# A minibinder against a LytTR-type domain from Runella

The binder covers an exposed β-strand and the neighbouring loops of an HTH LytTR-type domain-containing protein from Runella. Its third strand pairs with the target's strand, and its helix lies alongside. All structures and binding effects here are computational predictions, with no experimental measurements behind them.

Target sequence: MRFLQFDKDKLADVFLFEAERNYTMVYYHNGHRDVYSFPLKRFHEFLLNEPSFVRIHKSYLVNRRYIKAIARDHIQLHNGQFLPVARRREV

Starting binder: EEEDSEKSASFEIELSSGEEFTVKIEIERNPETNELELIVTFEDKDKNSKIEKKVIKFLKEALKIIKGINIKEGFEKVKKLLKRYFKQ

Each variant is made from the baseline, the best design so far, and compared with it. Mutations are always in the binder.

## Aspartate 44 to serine, lysine 60 to leucine, leucine 63 to tyrosine

Loop residue Asp44 forms a salt bridge with target Arg33. On the helix, Lys60 and Leu63 rest on target Tyr23, with Lys60 near the like-charged Arg21 and Leu63 also touching Ser37. The predicted effect is strongly negative. No reliable pose emerges, so the lost charge pair and the extra bulk at 63 are only suspects.

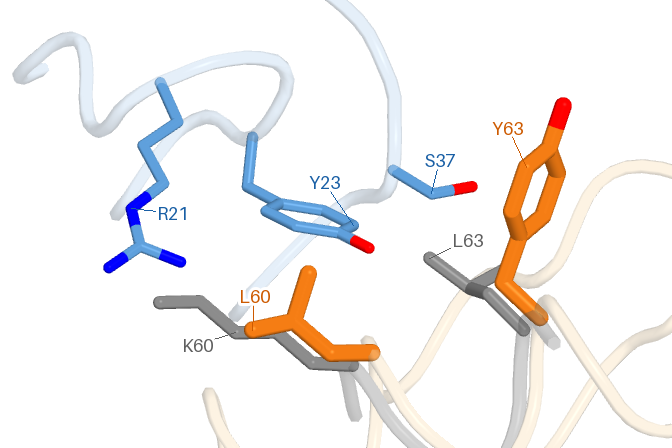
Lysine 60 to leucine and leucine 63 to tyrosine near Arg21, Tyr23 and Ser37, with old side chains gray, new ones orange and target residues blue. In every panel, a dashed line is a polar contact in that particular model; some don't hold up in repeat predictions, and the text doesn't count them.

## Glutamate 3 to isoleucine, leucine 63 to tryptophan

Glu3, in a loop, has no lasting target contact, while Leu63 lies against target Tyr23 and Ser37. Predicted affinity falls. Ile3 also stays clear, and Trp63 only grazes leucine's partners, suggesting that a large ring fits poorly here.

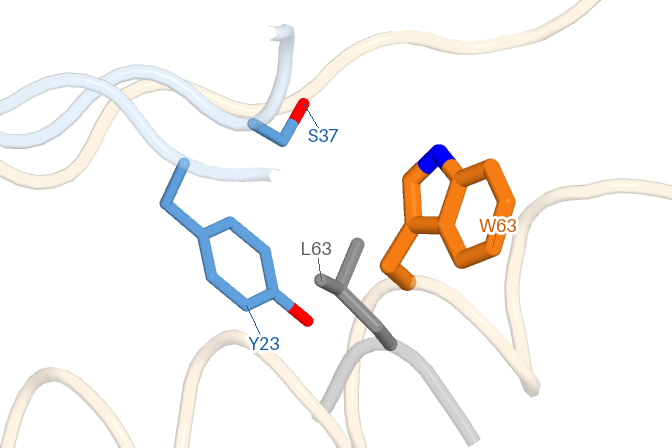
Leucine 63 to tryptophan beside target Tyr23 and Ser37.

## Threonine 41 to serine, phenylalanine 42 to tyrosine

In the pairing strand, Thr41 touches and hydrogen-bonds to target Asp34. Phe42 packs against target Met25 and Arg33 and pairs with the Arg33 backbone. The modelled interface improves, and this variant becomes the baseline.

Ser41 keeps the hydrogen bond, and Tyr42 keeps both Arg33 interactions. Packing on Asp34 and Met25 is lost, however, as is binder Glu52's salt bridge to Arg33, so the contacts do not explain the gain.

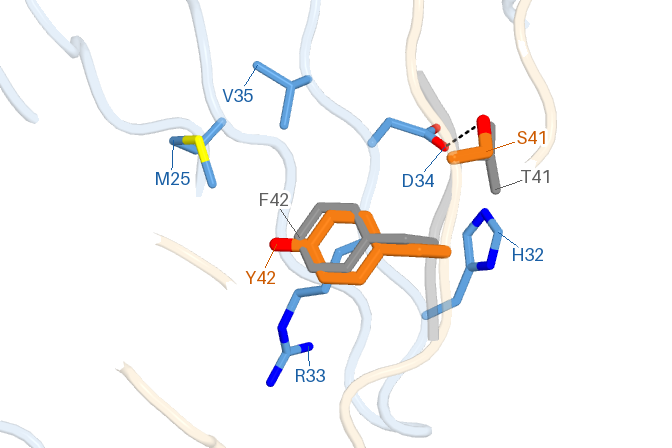
Threonine 41 to serine and phenylalanine 42 to tyrosine near target Met25, Arg33 and Asp34.

## Leucine 59 to arginine, lysine 60 to serine

From the helix, Leu59 touches target Tyr23 and Ser37, and Lys60 touches Arg21 and Tyr23. The modelled interaction gets much weaker, and the binder cannot be placed with confidence. Arginine may bring charge into a site suited to nonpolar packing, while serine is probably too short to replace lysine's contacts.

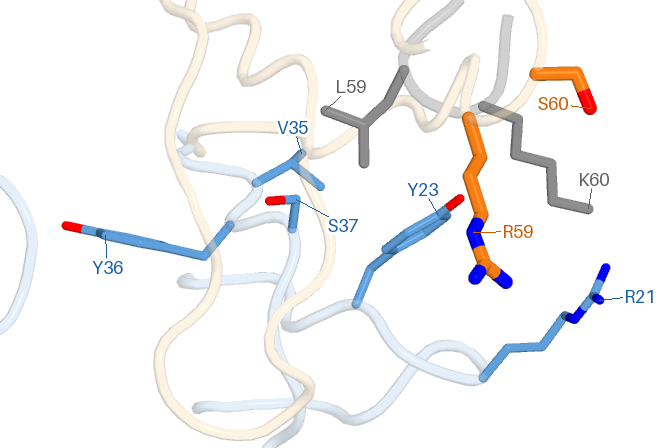
Leucine 59 to arginine and lysine 60 to serine, overlaid on the baseline's pose near target Arg21, Tyr23 and Ser37.

## Isoleucine 56 to threonine, leucine 59 to lysine

Ile56, also helical, packs against target Glu20 and Met25, and Leu59 against Tyr23 and Ser37. The modelled interface deteriorates.

Lys59 gains a salt bridge to Glu20, touches Tyr23 and Val35, and hydrogen-bonds through its backbone to Tyr23. But Thr56 merely brushes Glu20, and binder Glu52 loses target Met25 and Tyr27. The new charge pair apparently cannot make up for a less hydrophobic helix face.

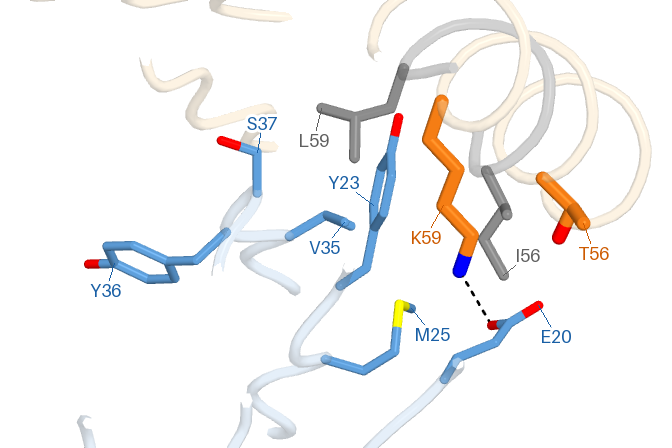
Isoleucine 56 to threonine and leucine 59 to lysine near target Glu20, Tyr23 and Met25.

## Glutamate 32 to leucine, leucine 59 to phenylalanine

Loop residue Glu32 has no persistent target contact in this baseline, and Leu59 still meets target Tyr23 and Ser37. Predicted affinity rises, so both mutations are carried forward.

Phe59 spreads across Tyr23, Val35, Tyr36 and Ser37, although binder Glu52 loses target Met25 and Tyr27, and Leu63 leaves Tyr23. Since Leu32 stays off the target, the ring's broader packing is a plausible explanation, though it is not tested alone.

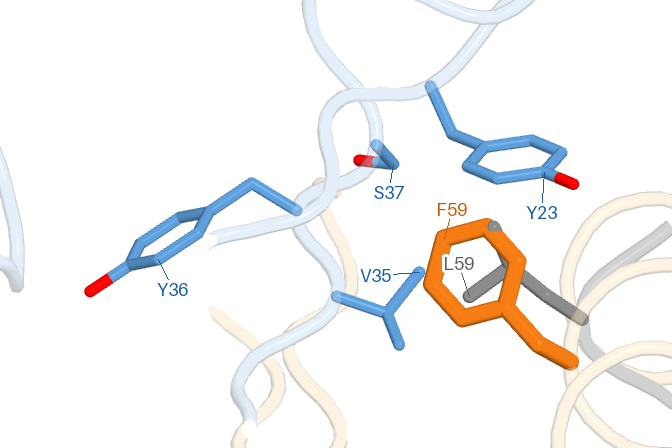
Leucine 59 to phenylalanine against target Tyr23, Val35, Tyr36 and Ser37.

## Isoleucine 25 to valine, isoleucine 39 to lysine

Ile25, in the second strand, makes no steady target contact, and Ile39, in the third, rests on target Tyr36. Predicted affinity is essentially unchanged, and the baseline stays.

Lys39 lies along target Phe3, Asp34 and Tyr36 and hydrogen-bonds to Tyr36. Binder Glu26 and Glu28 also reach target Phe3 and Arg2, respectively. Either these contacts add little, or Val25, still away from the target, offsets them.

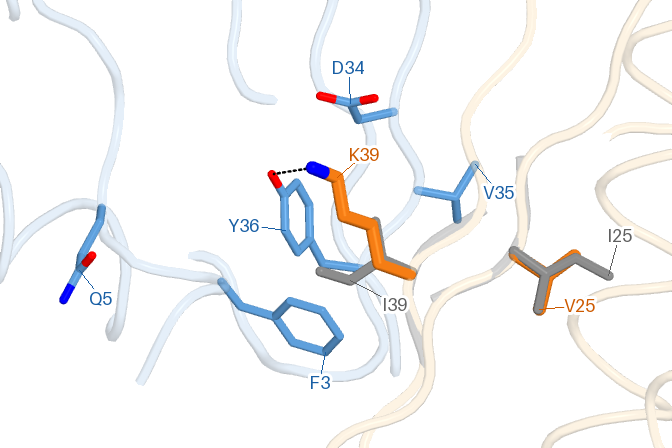
Isoleucine 25 to valine and isoleucine 39 to lysine, with target Phe3, Asp34 and Tyr36.

## Glutamate 28 to methionine, glutamate 37 to proline, glutamate 43 to phenylalanine

These strand residues all have polar partners on the target: Glu28 hydrogen-bonds to Gln5, Glu37 forms a salt bridge with Arg42, and Glu43 hydrogen-bonds to His32. The variant is predicted to destabilize the complex severely.

Met28 hardly reaches Gln5, Pro37 touches Phe38, and Phe43 lies on Gly31 and His32. The polar interactions are gone, and proline, lacking a backbone NH, may also distort the pairing strand.

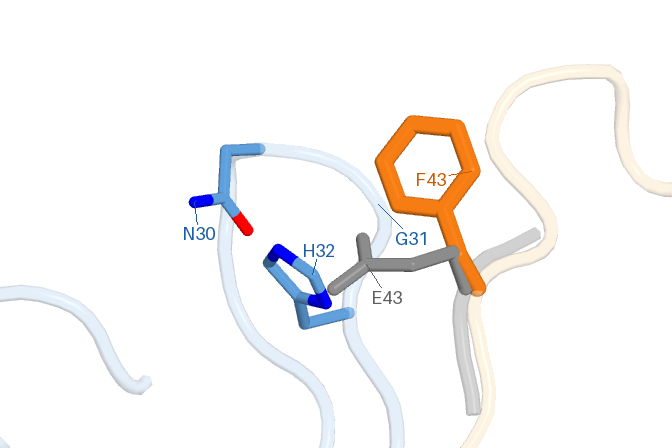
Glutamate 43 to phenylalanine near target Asn30, Gly31 and His32.

## Glutamate 26 to aspartate, phenylalanine 59 to tyrosine

Glu26, in the second strand, has no regular target partner, while Phe59 covers target Tyr23, Val35, Tyr36 and Ser37. The modelled interaction gets weaker.

Asp26 finds no partner either. Tyr59 hydrogen-bonds to the Ser37 backbone but loses Tyr36, so accommodating the hydroxyl may cost more than it returns.

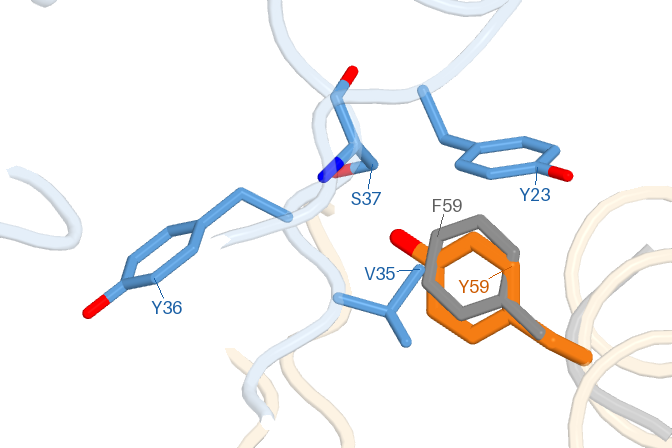
Phenylalanine 59 to tyrosine among target Tyr23, Val35, Tyr36 and Ser37.

## Glutamate 2 to lysine, isoleucine 39 to lysine, glutamate 43 to asparagine

Glu2 sits in a loop without steady target contact. Ile39 touches target Tyr36, and Glu43 hydrogen-bonds to His32. Together the mutations are predicted to stabilize the complex, and they enter the baseline.

Lys39 again engages Phe3, Asp34 and Tyr36, and binder Glu26 and Glu28 again reach the target's N-terminus. Lys2 makes no lasting contact, and Asn43 only skims target Asn30, Gly31 and His32. Because Lys39 brought no net gain alongside Val25, the credit cannot go to it alone.

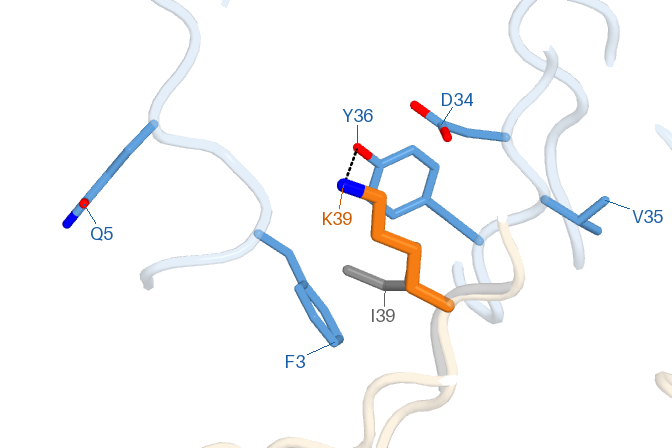
Isoleucine 39 to lysine beside target Phe3, Asp34 and Tyr36.

## Glutamate 26 to alanine, glutamate 28 to tyrosine, phenylalanine 59 to aspartate

Glu26 now touches target Phe3, and Glu28 hydrogen-bonds to the backbone of Arg2 and Phe3. Phe59 occupies the patch around target Tyr23 and Val35. Predicted affinity falls sharply, with no dependable pose. A short, charged aspartate probably cannot replace the ring, and the hold on the target's N-terminus may fail too.

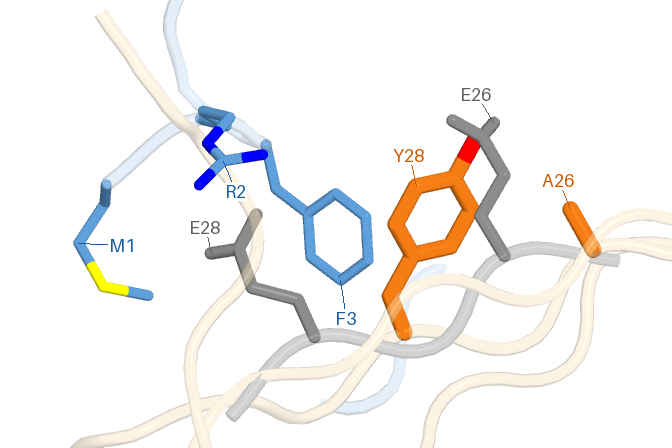
Glutamate 26 to alanine and glutamate 28 to tyrosine, overlaid on the baseline's pose near target Met1, Arg2 and Phe3.

## Glutamate 37 to serine, leucine 38 to isoleucine

Glu37 touches target Phe3 and pairs with Arg42, while the Leu38 backbone hydrogen-bonds to target Ser37. The predicted effect is negative.

Ile38 preserves those backbone bonds. The binder's new Ser37 touches target Phe3 and Phe38 but cannot form the salt bridge, which is the likelier cost.

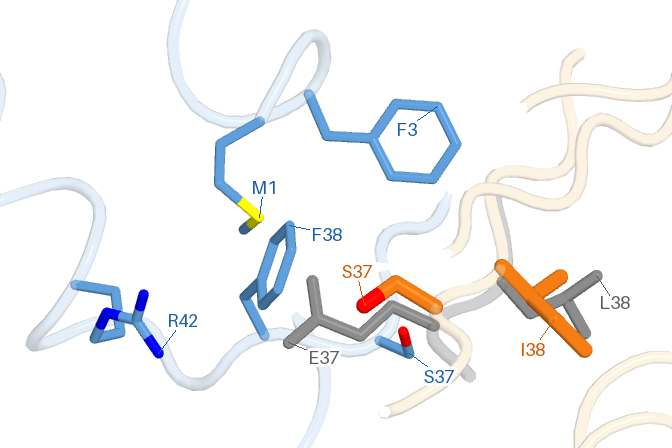
Glutamate 37 to serine and leucine 38 to isoleucine near target Phe3, Ser37, Phe38 and Arg42.

## Asparagine 30 to phenylalanine, glutamate 37 to isoleucine, asparagine 43 to glutamine

Binder Asn30, in the second strand, grazes target Arg42, the salt-bridge partner of Glu37. Asn43 lightly touches target residues 30 to 32. Here the modelled interface deteriorates.

Phe30 packs against target Met1, Phe38 and Arg42, and Ile37 against Phe3 and Phe38. Gln43 hydrogen-bonds to the target backbone, and binder Lys39 gains a salt bridge to Asp34. These additions seem not to compensate for removing the acid at 37.

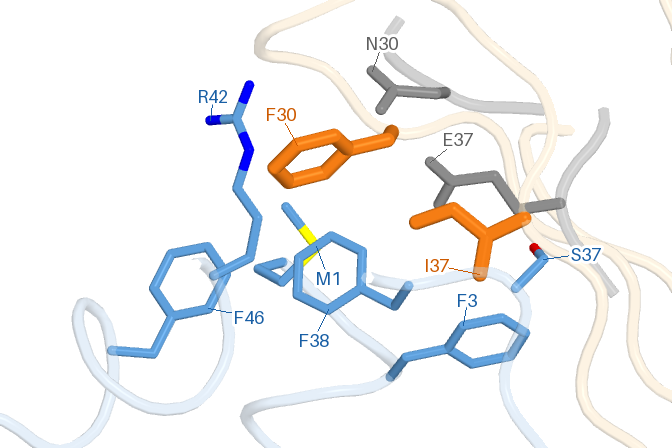
Asparagine 30 to phenylalanine and glutamate 37 to isoleucine near target Met1, Phe3, Phe38 and Arg42.

## Tyrosine 42 to phenylalanine, lysine 45 to valine, lysine 60 to proline

Tyr42 pairs with and packs on target Arg33, loop residue Lys45 brushes target Asn30 and Gly31, and Lys60 rests on Tyr23. Predicted affinity falls.

Phe42 keeps Arg33 and adds a backbone bond to His32, Val45 loses contact, and Pro60 still touches Tyr23. Binder Glu52 regains target Met25 and Tyr27, but Ile56 loses Val35. Proline may disturb the helix, so this is no clean test of the Tyr42 hydroxyl.

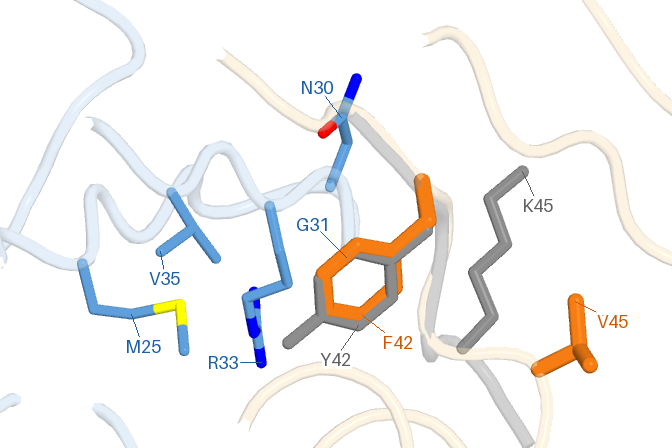
Tyrosine 42 to phenylalanine and lysine 45 to valine near target Asn30, Gly31 and Arg33.

## Glutamate 37 to lysine, valine 40 to serine

Glu37 contacts target Phe3 and Arg42, and Val40 pairs backbone to backbone with target Val35. The modelled interaction gets far weaker.

Ser40 keeps the pairing, and Lys37 touches Phe3 and Phe38. Binder Glu35 takes over the Arg42 salt bridge and binder Asn30 meets Phe3, but Glu26 and Glu28 lose contacts with the target's N-terminus. A positive charge near Arg42 probably hurts, and serine may support the strand less well than valine.

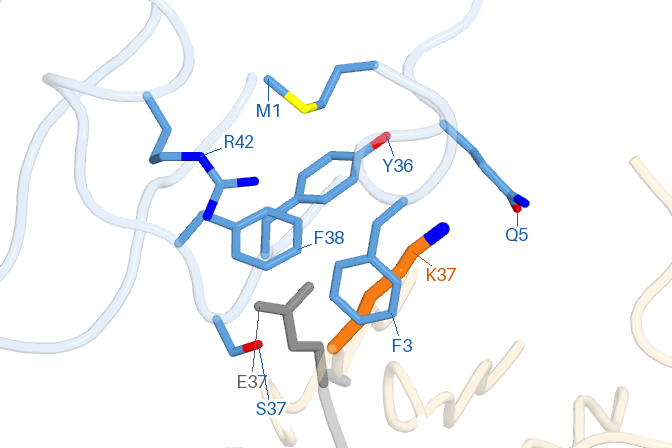
Glutamate 37 to lysine near target Phe3, Phe38 and Arg42.

## Leucine 38 to methionine, lysine 39 to phenylalanine

Leu38 binds target Ser37 through its backbone, and Lys39 spans target Phe3, Asp34 and Tyr36. This pair is predicted to destabilize the complex.

Met38 retains the backbone bonds. Phe39 packs on Phe3 and Tyr36 but loses Asp34 and the Tyr36 hydrogen bond, while binder Glu28 and Glu37 lose contacts with the target's N-terminus. The site may prefer a flexible chain with a polar tip.

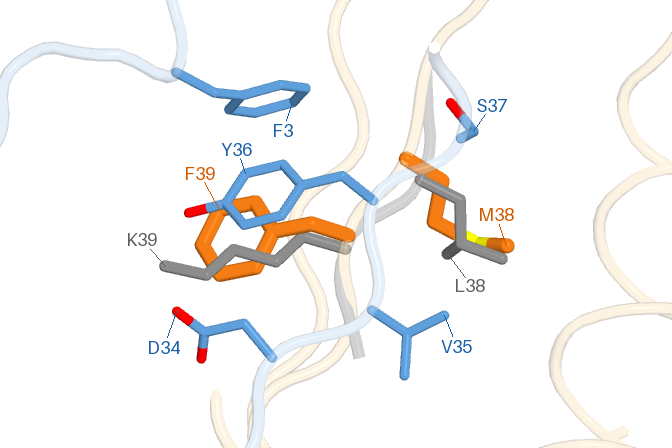
Leucine 38 to methionine and lysine 39 to phenylalanine near target Phe3, Asp34, Tyr36 and Ser37.

## The resulting design

The best design carries Lys2, Leu32, Lys39, Ser41, Tyr42, Asn43 and Phe59. Its modelled interaction is much stronger than the starting binder's, and its interface is predicted with confidence.

Final binder: EKEDSEKSASFEIELSSGEEFTVKIEIERNPLTNELELKVSYNDKDKNSKIEKKVIKFFKEALKIIKGINIKEGFEKVKKLLKRYFKQ

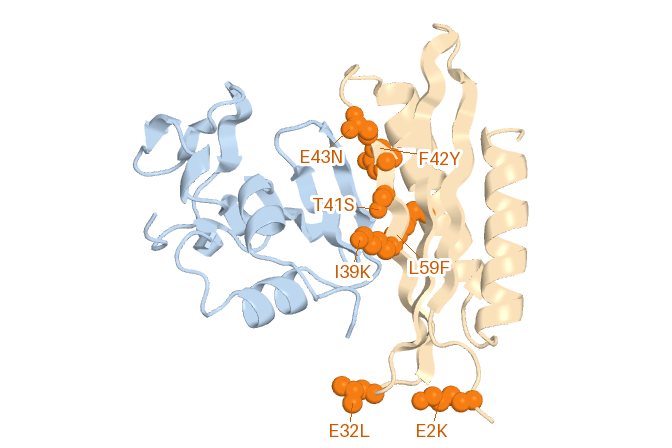
The whole final complex, with the target pale blue, the binder pale orange and side chains that differ from the start as orange spheres.

## What this target wants from a binder

The predictions favor an intact pairing strand, with binder residues 38, 40, 42 and 44 bonded to the backbone of target Ser37, Val35, Arg33 and Gly31. Along it, they favor an acid at 37 facing target Arg42, a long chain with a polar tip at 39 over Tyr36, and a small hydroxyl at 41 for Asp34. Tyr42 packs on target Arg33, and binder Glu26 and Glu28 hold the target's N-terminus.

On the helix, they favor hydrophobic side chains: isoleucine at 56 against target Met25 and Val35, phenylalanine at 59 over Tyr23 and Val35 to Ser37, and leucine at 63 beside Ser37.

They disfavor charge or a hydroxyl at 59, large rings at 63, proline in the pairing strand or helix, and every replacement tried for Glu37. Since the mutations always come in groups, each of these preferences is an inference, best supported where the pattern repeats, as at 37 and 59.